Client: Which surface of the target, acyl-coenzyme A thioesterase THEM4, does my 63-residue minibinder cover?

Target: MLEVARYSGCFVCGQKNDIGLKARFFFKDGKAVTEYTAEKRFEGYHGVFHGGITATLLDEVMIKALLAKDIYALTVELTVRFHKTVHVGQKLKLTGRVEKSKGRLYVTSGEVTSDDGELVATATGKYLEVKGDMKNKLLESLET

Starting binder: DYEKLLNPDAFADMEVTIRSLDDGKVVFEEIYRAKPKNPRPVLIHALSHFGFPGTEHTRRILA

In silico complex, binder last:
């Protein structure tokens, strides 16, 4: 299981972002994977984990499936289906995978399961592979 | 056509749609326009607060 690279100031994976999630991402069996505990500091409604944090974790895990293959990309579409409430304190497992591509456009899927095996959210994403100046900006942002 | 997003100076609007999974109806739709000070607007909180079960949320760059 190989750890996927991080961007130093990223809200999700960056270790230098003091207010960020600091999530770590791994690639195994064709999928990017992360685990995340629904922290109280990201509470939305009473006892409920903020759905936007679930969405941003899904976005990240799906794009990490590209980054694990040395594909640098920008998110151009994110669709999230919310199936079940995520409660503060729940342990979540997120997976993301590349489904297909055409040219520089990649289509992905993602899932969030709770530690009891329930499917709480699903997603699809579209990502545009970058080159030139935009890719250089991403490369400069990588953690050592 | 997303290829123009490879130009870092290109403007790109963003569309947000929230749809009920029960009947497929759109319950929220907004377009956030690119401006010189914000050429690629970011929507952080509107989708963030509304993750109720039974909804589908889409954020899409209009290129």
């Amino acid at each position: 299981m190989l750890e996927v690279a991080r961007y130093s100031g990223c809200f999700v994976c960056g270790q230098k972002n003091d207010i960020g999630l600091k999530a770590r991402f791994f690639f195994k069996d064709g999928k990017a994977v992360t685990e995340y505990t629904a922290e109280k500091r990201f509470e939305g409604y009473h006892g409920v984990f903020h759905g936007g944090i679930t969405a941003t974790l899904l976005d990240e895990v799906m794009i990490k499936a590209l980054l694990a293959k040395d594909i640098y990309a920008l998110t151009v579409e994110l669709t999230v289906r919310f199936h079940k409430t995520v409660h503060v304190g729940q342990k979540l497992k997120l997976t993301g995978r590349v489904e297909k591509s055409k040219g520089r456009l990649y289509v992905t899927s993602g899932e969030v399961t709770s530690d009891d095996g329930e499917l709480v959210a699903t997603a699809t994403g579209k990502y545009l592979e970058v080159k030139g100046d935009m890719k250089n900006k991403l490369l400069e942002s990588l953690e050592t | 056509d997303y290829e123009k997003l490879l130009n870092p100076d290109a403007f790109a609007d963003m569309e947000v749609t929230i749809r009920s999974l029960d009947d497929g109806k759109v319950v929220f739709e907004e377009i956030y326009r690119a401006k010189p000070k914000n050429p690629r607007p970011v929507l952080i909180h509107a989708l963030s607060h509304f993750g109720f079960p039974g909804t589908e949320h889409t954020r899409r760059i209009l290129a």

Consultant: Mainly an exposed strand, target V76 to F82, which pairs with the binder's third strand through backbone hydrogen bonds. The binder's N-terminal loop also lies against target L128, V130 and M134. All structures and binding changes here are computed predictions, not measurements.

Client: What about E to A at position 3 with L to T at position 5?

Consultant: Binder E3 forms a salt bridge with target R104, and binder L5 rests on target L128. Predicted affinity falls sharply, leaving no reliable pose. Losing either the charge pair or the hydrophobic contact could be responsible.

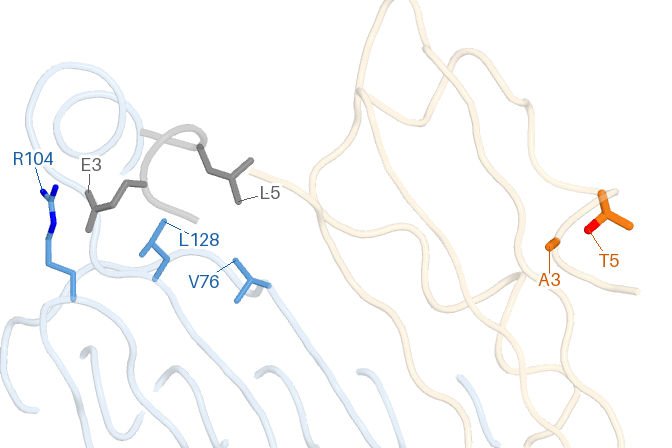
Substitutions E to A at position 3 and L to T at position 5, overlaid on the earlier pose, with old side chains gray, new ones orange and target V76, R104 and L128 blue. In every panel, a dashed line is a polar contact in that particular model; the description keeps to bonds found in a majority of the models.

Client: And L to I at position 43?

Consultant: Binder L43, in the helix, has no consistent target contact. Computed binding goes down, and the binder's placement becomes uncertain. The contacts don't explain why.

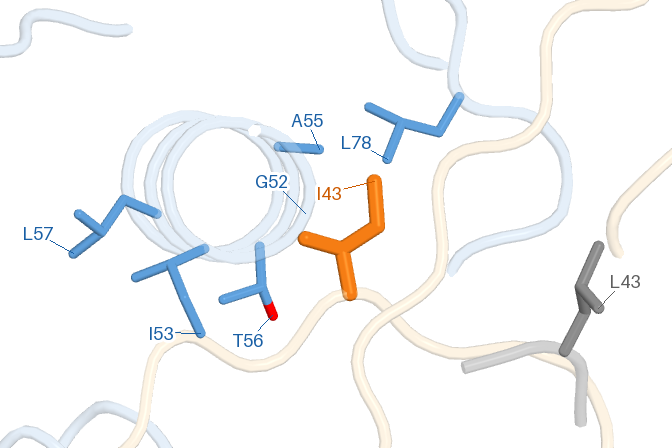
L to I at position 43, overlaid on the earlier pose near target A55, T56 and L78.

Client: L to I at position 5 with L to H at position 47?

Consultant: Binder L5 touches target L128, while binder L47, in the helix, has no steady partner. The modelled interaction gets much weaker, with no dependable pose. A reshaped loop contact or a more polar helix could each contribute.

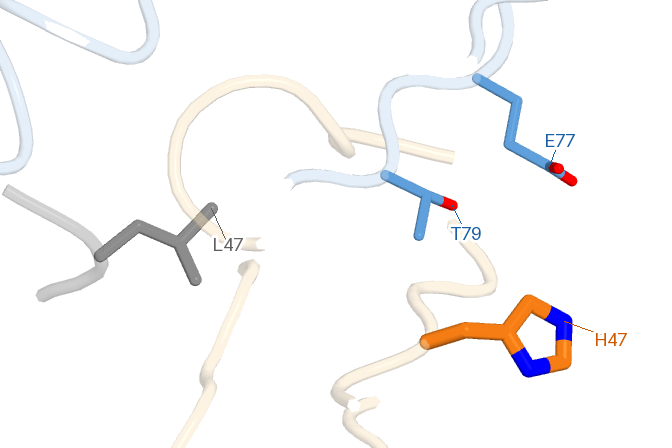
L to H at position 47, overlaid on the earlier pose near target E77 and T79.

Client: What does E to V at position 56 do?

Consultant: Binder E56, on the pairing strand, lies against target T79 and R81 and forms a salt bridge with the latter. Predicted affinity drops steeply, and no trustworthy pose emerges. Valine generally suits strands, so the missing carboxylate is the likelier problem.

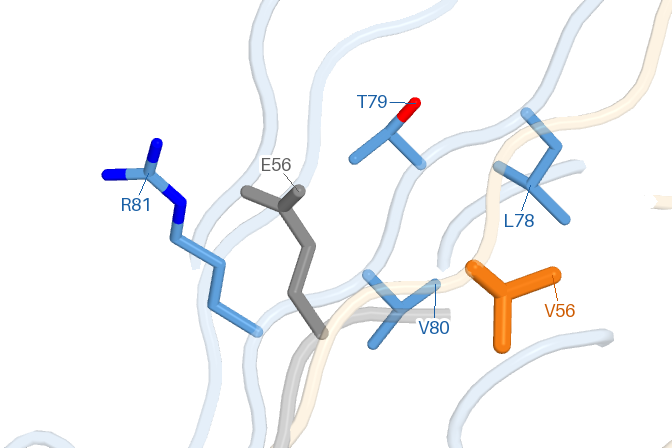
E to V at position 56, overlaid on the earlier pose near target T79 and R81.

Client: H to K at position 49 with H to F at position 57?

Consultant: Binder H49 grazes target Y45; binder H57 touches target F82 and shares a backbone hydrogen bond with target V80. Computed binding goes up, making this candidate the running best. The lysine has no steady contact, and the phenylalanine keeps only the backbone bond. Contacts with target L105 and E77 disappear elsewhere. A less polar ring may suit this hydrophobic stretch, but neither substitution can be credited alone.

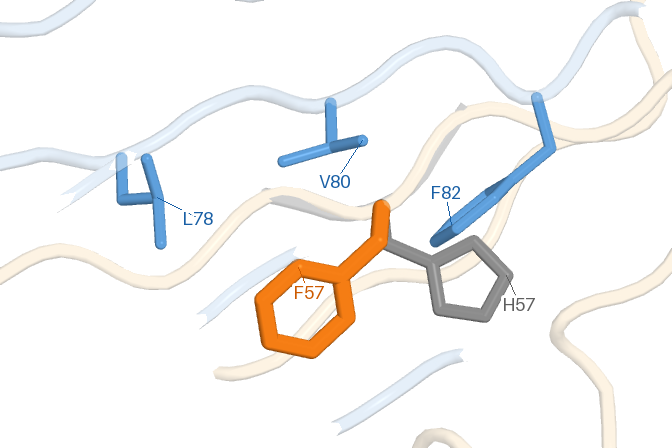
H to F at position 57, with target L78, V80 and F82.

Client: From there, E to F at position 56?

Consultant: The glutamate still touches target T79 and pairs with target R81. The modelled interaction weakens greatly, without a credible pose. An aromatic ring apparently cannot replace the salt bridge.

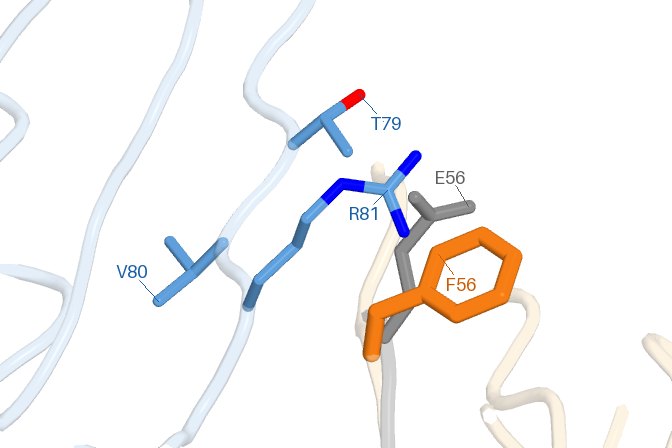
E to F at position 56, with target T79, V80 and R81.

Client: R to M at position 40 with T to L at position 55?

Consultant: Binder R40, in the helix, has no stable contact here; binder T55 bonds backbone to backbone with target F82. Computed binding goes far down, and the pose is unresolved. Leucine can make the same backbone bond, so the contacts offer no clear cause.

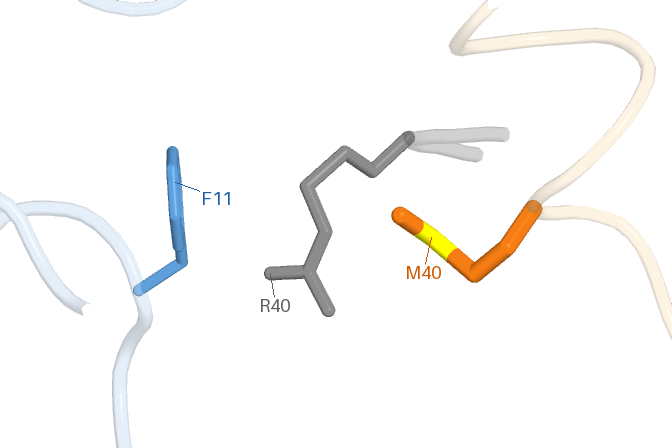
R to M at position 40, overlaid on the earlier pose near target F11.

Client: P to D at position 8 with E to W at position 56?

Consultant: Binder P8 sits against target M134 and K137, and binder E56 bridges to target R81. There is a large fall in predicted affinity, with no reliable placement. That fits a need for the salt bridge, though removing proline may also loosen the loop.

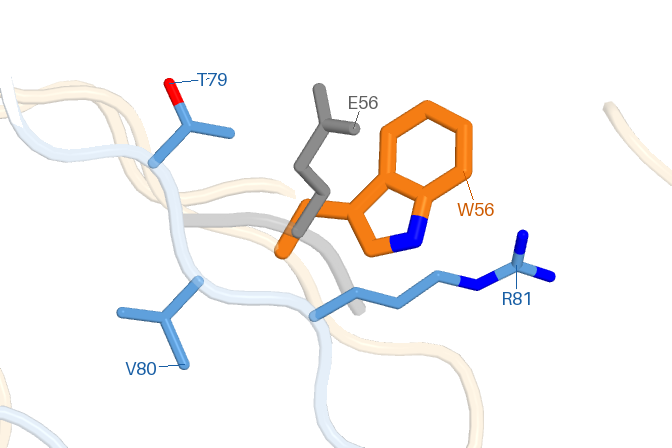
E to W at position 56, with target T79, V80 and R81.

Client: I to F at position 44 with P to S at position 53?

Consultant: Binder I44 brushes target H50, and binder P53 lies along target H83, K84 and T85. Computed binding is about level, so neither substitution is kept. The phenylalanine touches target H50 and G52, with a backbone hydrogen bond to the former, while the serine loses target T85. Binder S48 and F57 also gain contacts. Gains and losses may cancel.

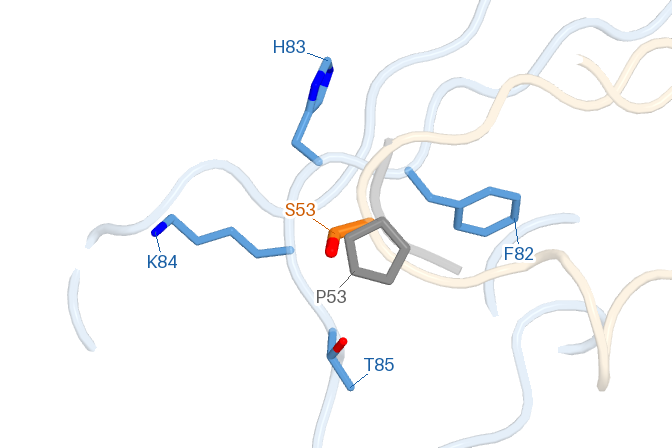
P to S at position 53, with target H83, K84 and T85.

Client: How about R to L at position 59?

Consultant: Binder R59 formed a salt bridge with target D59 in the starting design, but in the running best it makes only a backbone bond with target L78. Predicted affinity rises greatly, and this becomes the running best. Leucine keeps that bond, binder E3 regains its salt bridge to target R104, and binder I44 meets target I53. Replacing a long, unpaired charge with a compact hydrophobic group probably helps the strand and helix settle against the target.

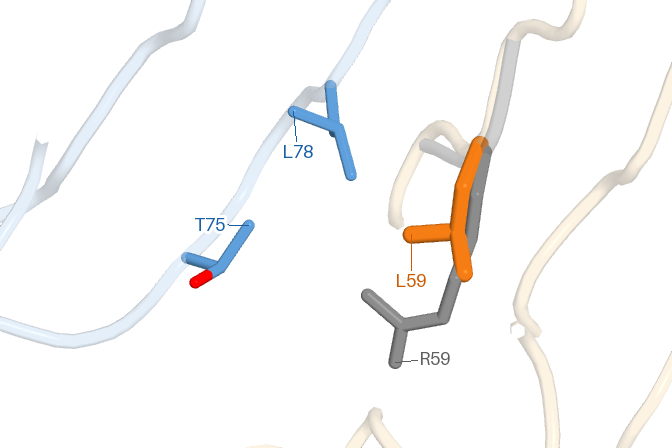
R to L at position 59, with target T75 and L78.

Client: P to Y at position 8 with G to I at position 51?

Consultant: Binder P8 now contacts target D133, M134 and K137, while binder G51 skims target F82. The modelled interaction gets far weaker. Tyrosine retains only target M134, and isoleucine reaches target H50. New contacts elsewhere, with target L105, V76 and T75, don't compensate. Proline and glycine both shape loops, so either replacement might strain the backbone.

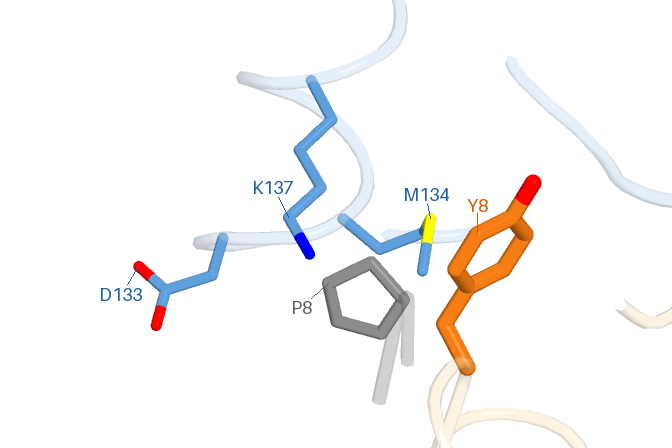
P to Y at position 8, with target D133, M134 and K137.

Client: N to Y at position 7 with L to Y at position 21?

Consultant: Binder N7 only just reaches target M134, and binder L21 leans on target R81. Computed binding drops heavily, leaving no convincing pose. A tyrosine might crowd the salt bridge at target R81, but the two effects can't be separated.

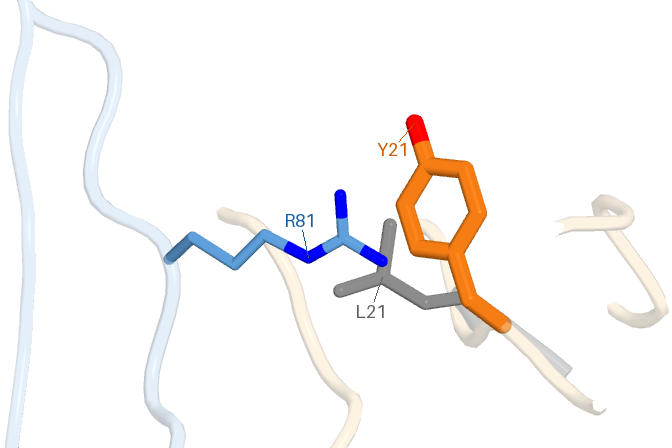
L to Y at position 21, with target R81.

Client: R to H at position 40 with F to L at position 52?

Consultant: Binder R40 now touches target T56 and forms salt bridges with target D59 and E60; binder F52 rests on target Y45. Predicted affinity hardly moves, and the running best stands. Histidine keeps only target T56, while leucine preserves the tyrosine contact. Binder I44 gains target F11, and binder K49 makes a backbone hydrogen bond to target Y45, perhaps offsetting the lost bridges.

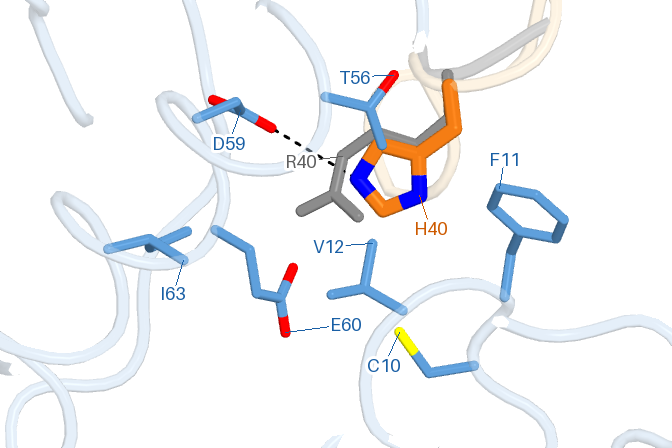
R to H at position 40, with target T56, D59 and E60.

Client: And I to A at position 61?

Consultant: Binder I61 both presses against target V76 and bonds to its backbone. The modelled interaction becomes much weaker. Alanine keeps both contacts, but its methyl group presumably buries far less surface. The salt bridge to target R104 is also lost, though binder D9 gains one with target K137.

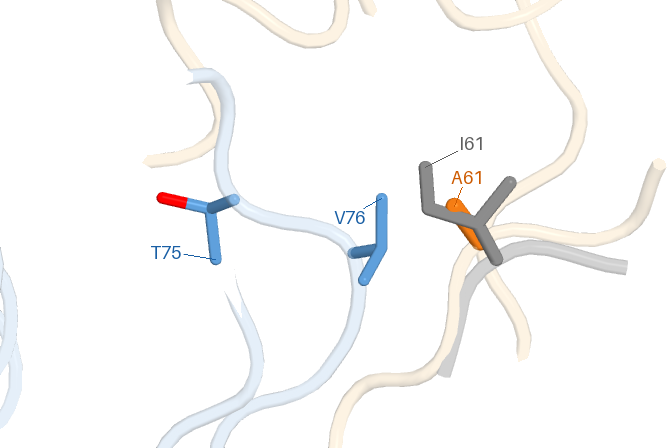
I to A at position 61, with target T75 and V76.

Client: E to I at position 56 with F to W at position 57?

Consultant: Binder E56 pairs with target R81; binder F57 touches target V80 and bonds to its backbone. Predicted affinity falls a long way, and the pose is uncertain. Losing the glutamate could suffice, so this says little about tryptophan.

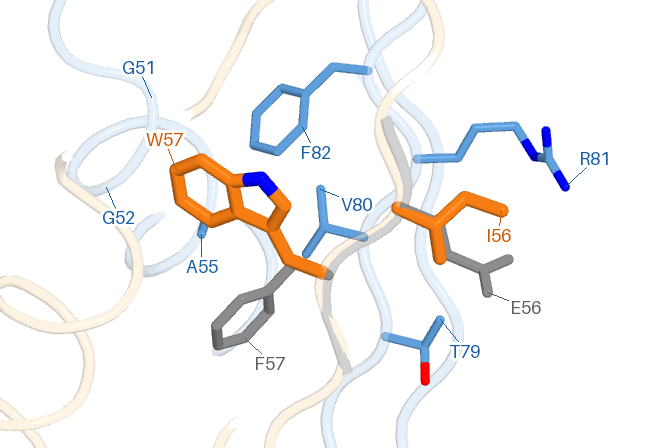
E to I at position 56 and F to W at position 57, with target T79, V80, R81 and F82.

Client: V to L at position 27 with L to I at position 43?

Consultant: Binder V27, in the second strand, has no regular target contact; binder L43 now touches target T56 and L78. The modelled interaction gets stronger, and this candidate becomes the running best. Binder L27 still has no steady partner, while binder I43 meets target A55 and L78. Binder I44 gains target F11, and binder F57 gains target L78. The same substitution at 43 lowered computed binding earlier, so either the helix's closer engagement now suits it or position 27 supplies the benefit.

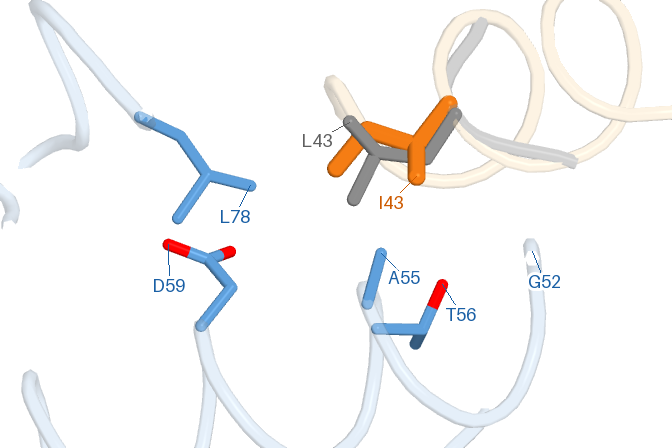
L to I at position 43, with target A55, T56 and L78.

Client: D to E at position 22?

Consultant: Binder D22 sits in a loop with no lasting target contact. Computed binding is essentially unchanged, and the substitution isn't kept. Glutamate finds no partner either, which probably explains the indifference.

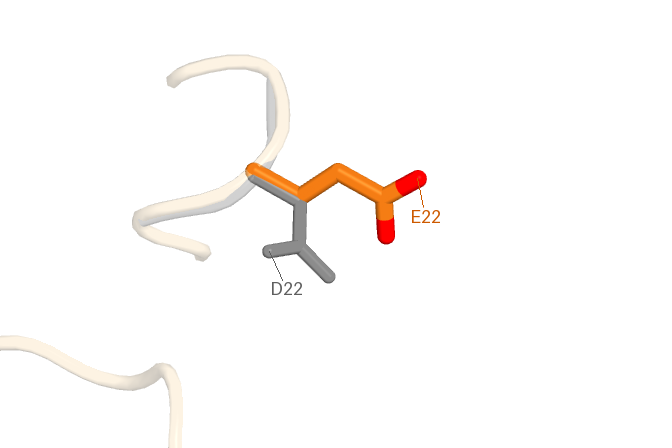
D to E at position 22, with no target residue close enough to draw.

Client: P to N at position 36 with F to N at position 57?

Consultant: Binder P36 lightly touches target L74; binder F57 lies against target L78 and bonds to the backbone of target V80. Predicted affinity falls sharply. Binder N36 has no steady contact, and binder N57 keeps the bond but trades target L78 for F82. Binder R40 loses its salt bridge to target D59, although binder F50 gains contacts. A polar residue in a hydrophobic patch or a looser loop could be the cause.

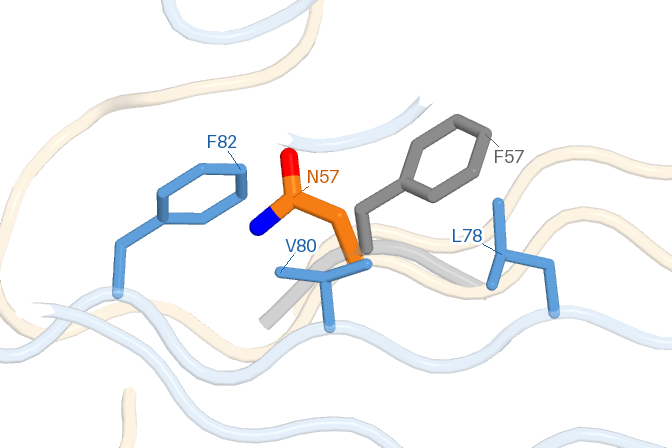
F to N at position 57, with target L78, V80 and F82.

Client: Which design comes out best overall?

Consultant: The one carrying V to L at position 27, L to I at position 43, H to K at position 49, H to F at position 57 and R to L at position 59. Its predicted affinity is far above the starting design's, and its interface is modelled with confidence.

Final binder: DYEKLLNPDAFADMEVTIRSLDDGKVLFEEIYRAKPKNPRPVIIHALSKFGFPGTEFTLRILA

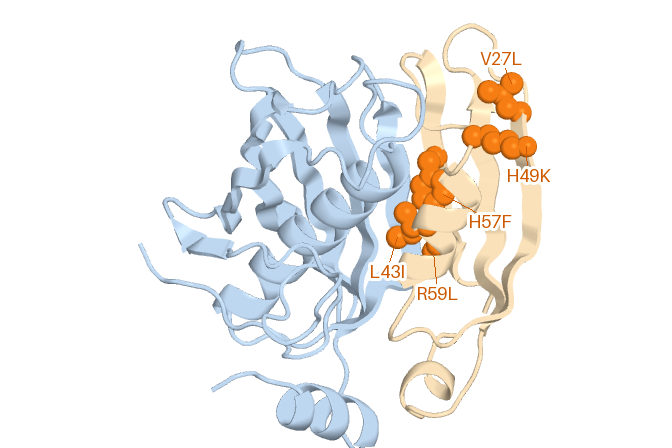
The final complex, with the target pale blue, the binder pale orange and side chains that differ from the start as orange spheres.

Client: So what does this target want from a binder?

Consultant: The predictions favor a binder strand, positions 54 to 61, paired with target V76 to F82. Along it they favor glutamate at 56 facing target R81, leucine over arginine at 59, and isoleucine over alanine at 61. Phenylalanine at 57 fits too, though it was never changed alone.

Beside the strand, the favored design sets hydrophobic helix residues I43, I44 and L47 against target A55, L78, F11, I53 and F82. Binder R40 pairs with target D59 and E60, but those bridges appear replaceable. Binder Y2, L5, L6 and P8 cover the region from target L128 to K137.

The predictions argue most clearly against hydrophobic residues at 56 and trimming 61. Less certainly, because those substitutions came in pairs, they disfavor disturbing the N-terminal loop, adding bulk at 21 or 51, and placing polar residues at 47 or 57.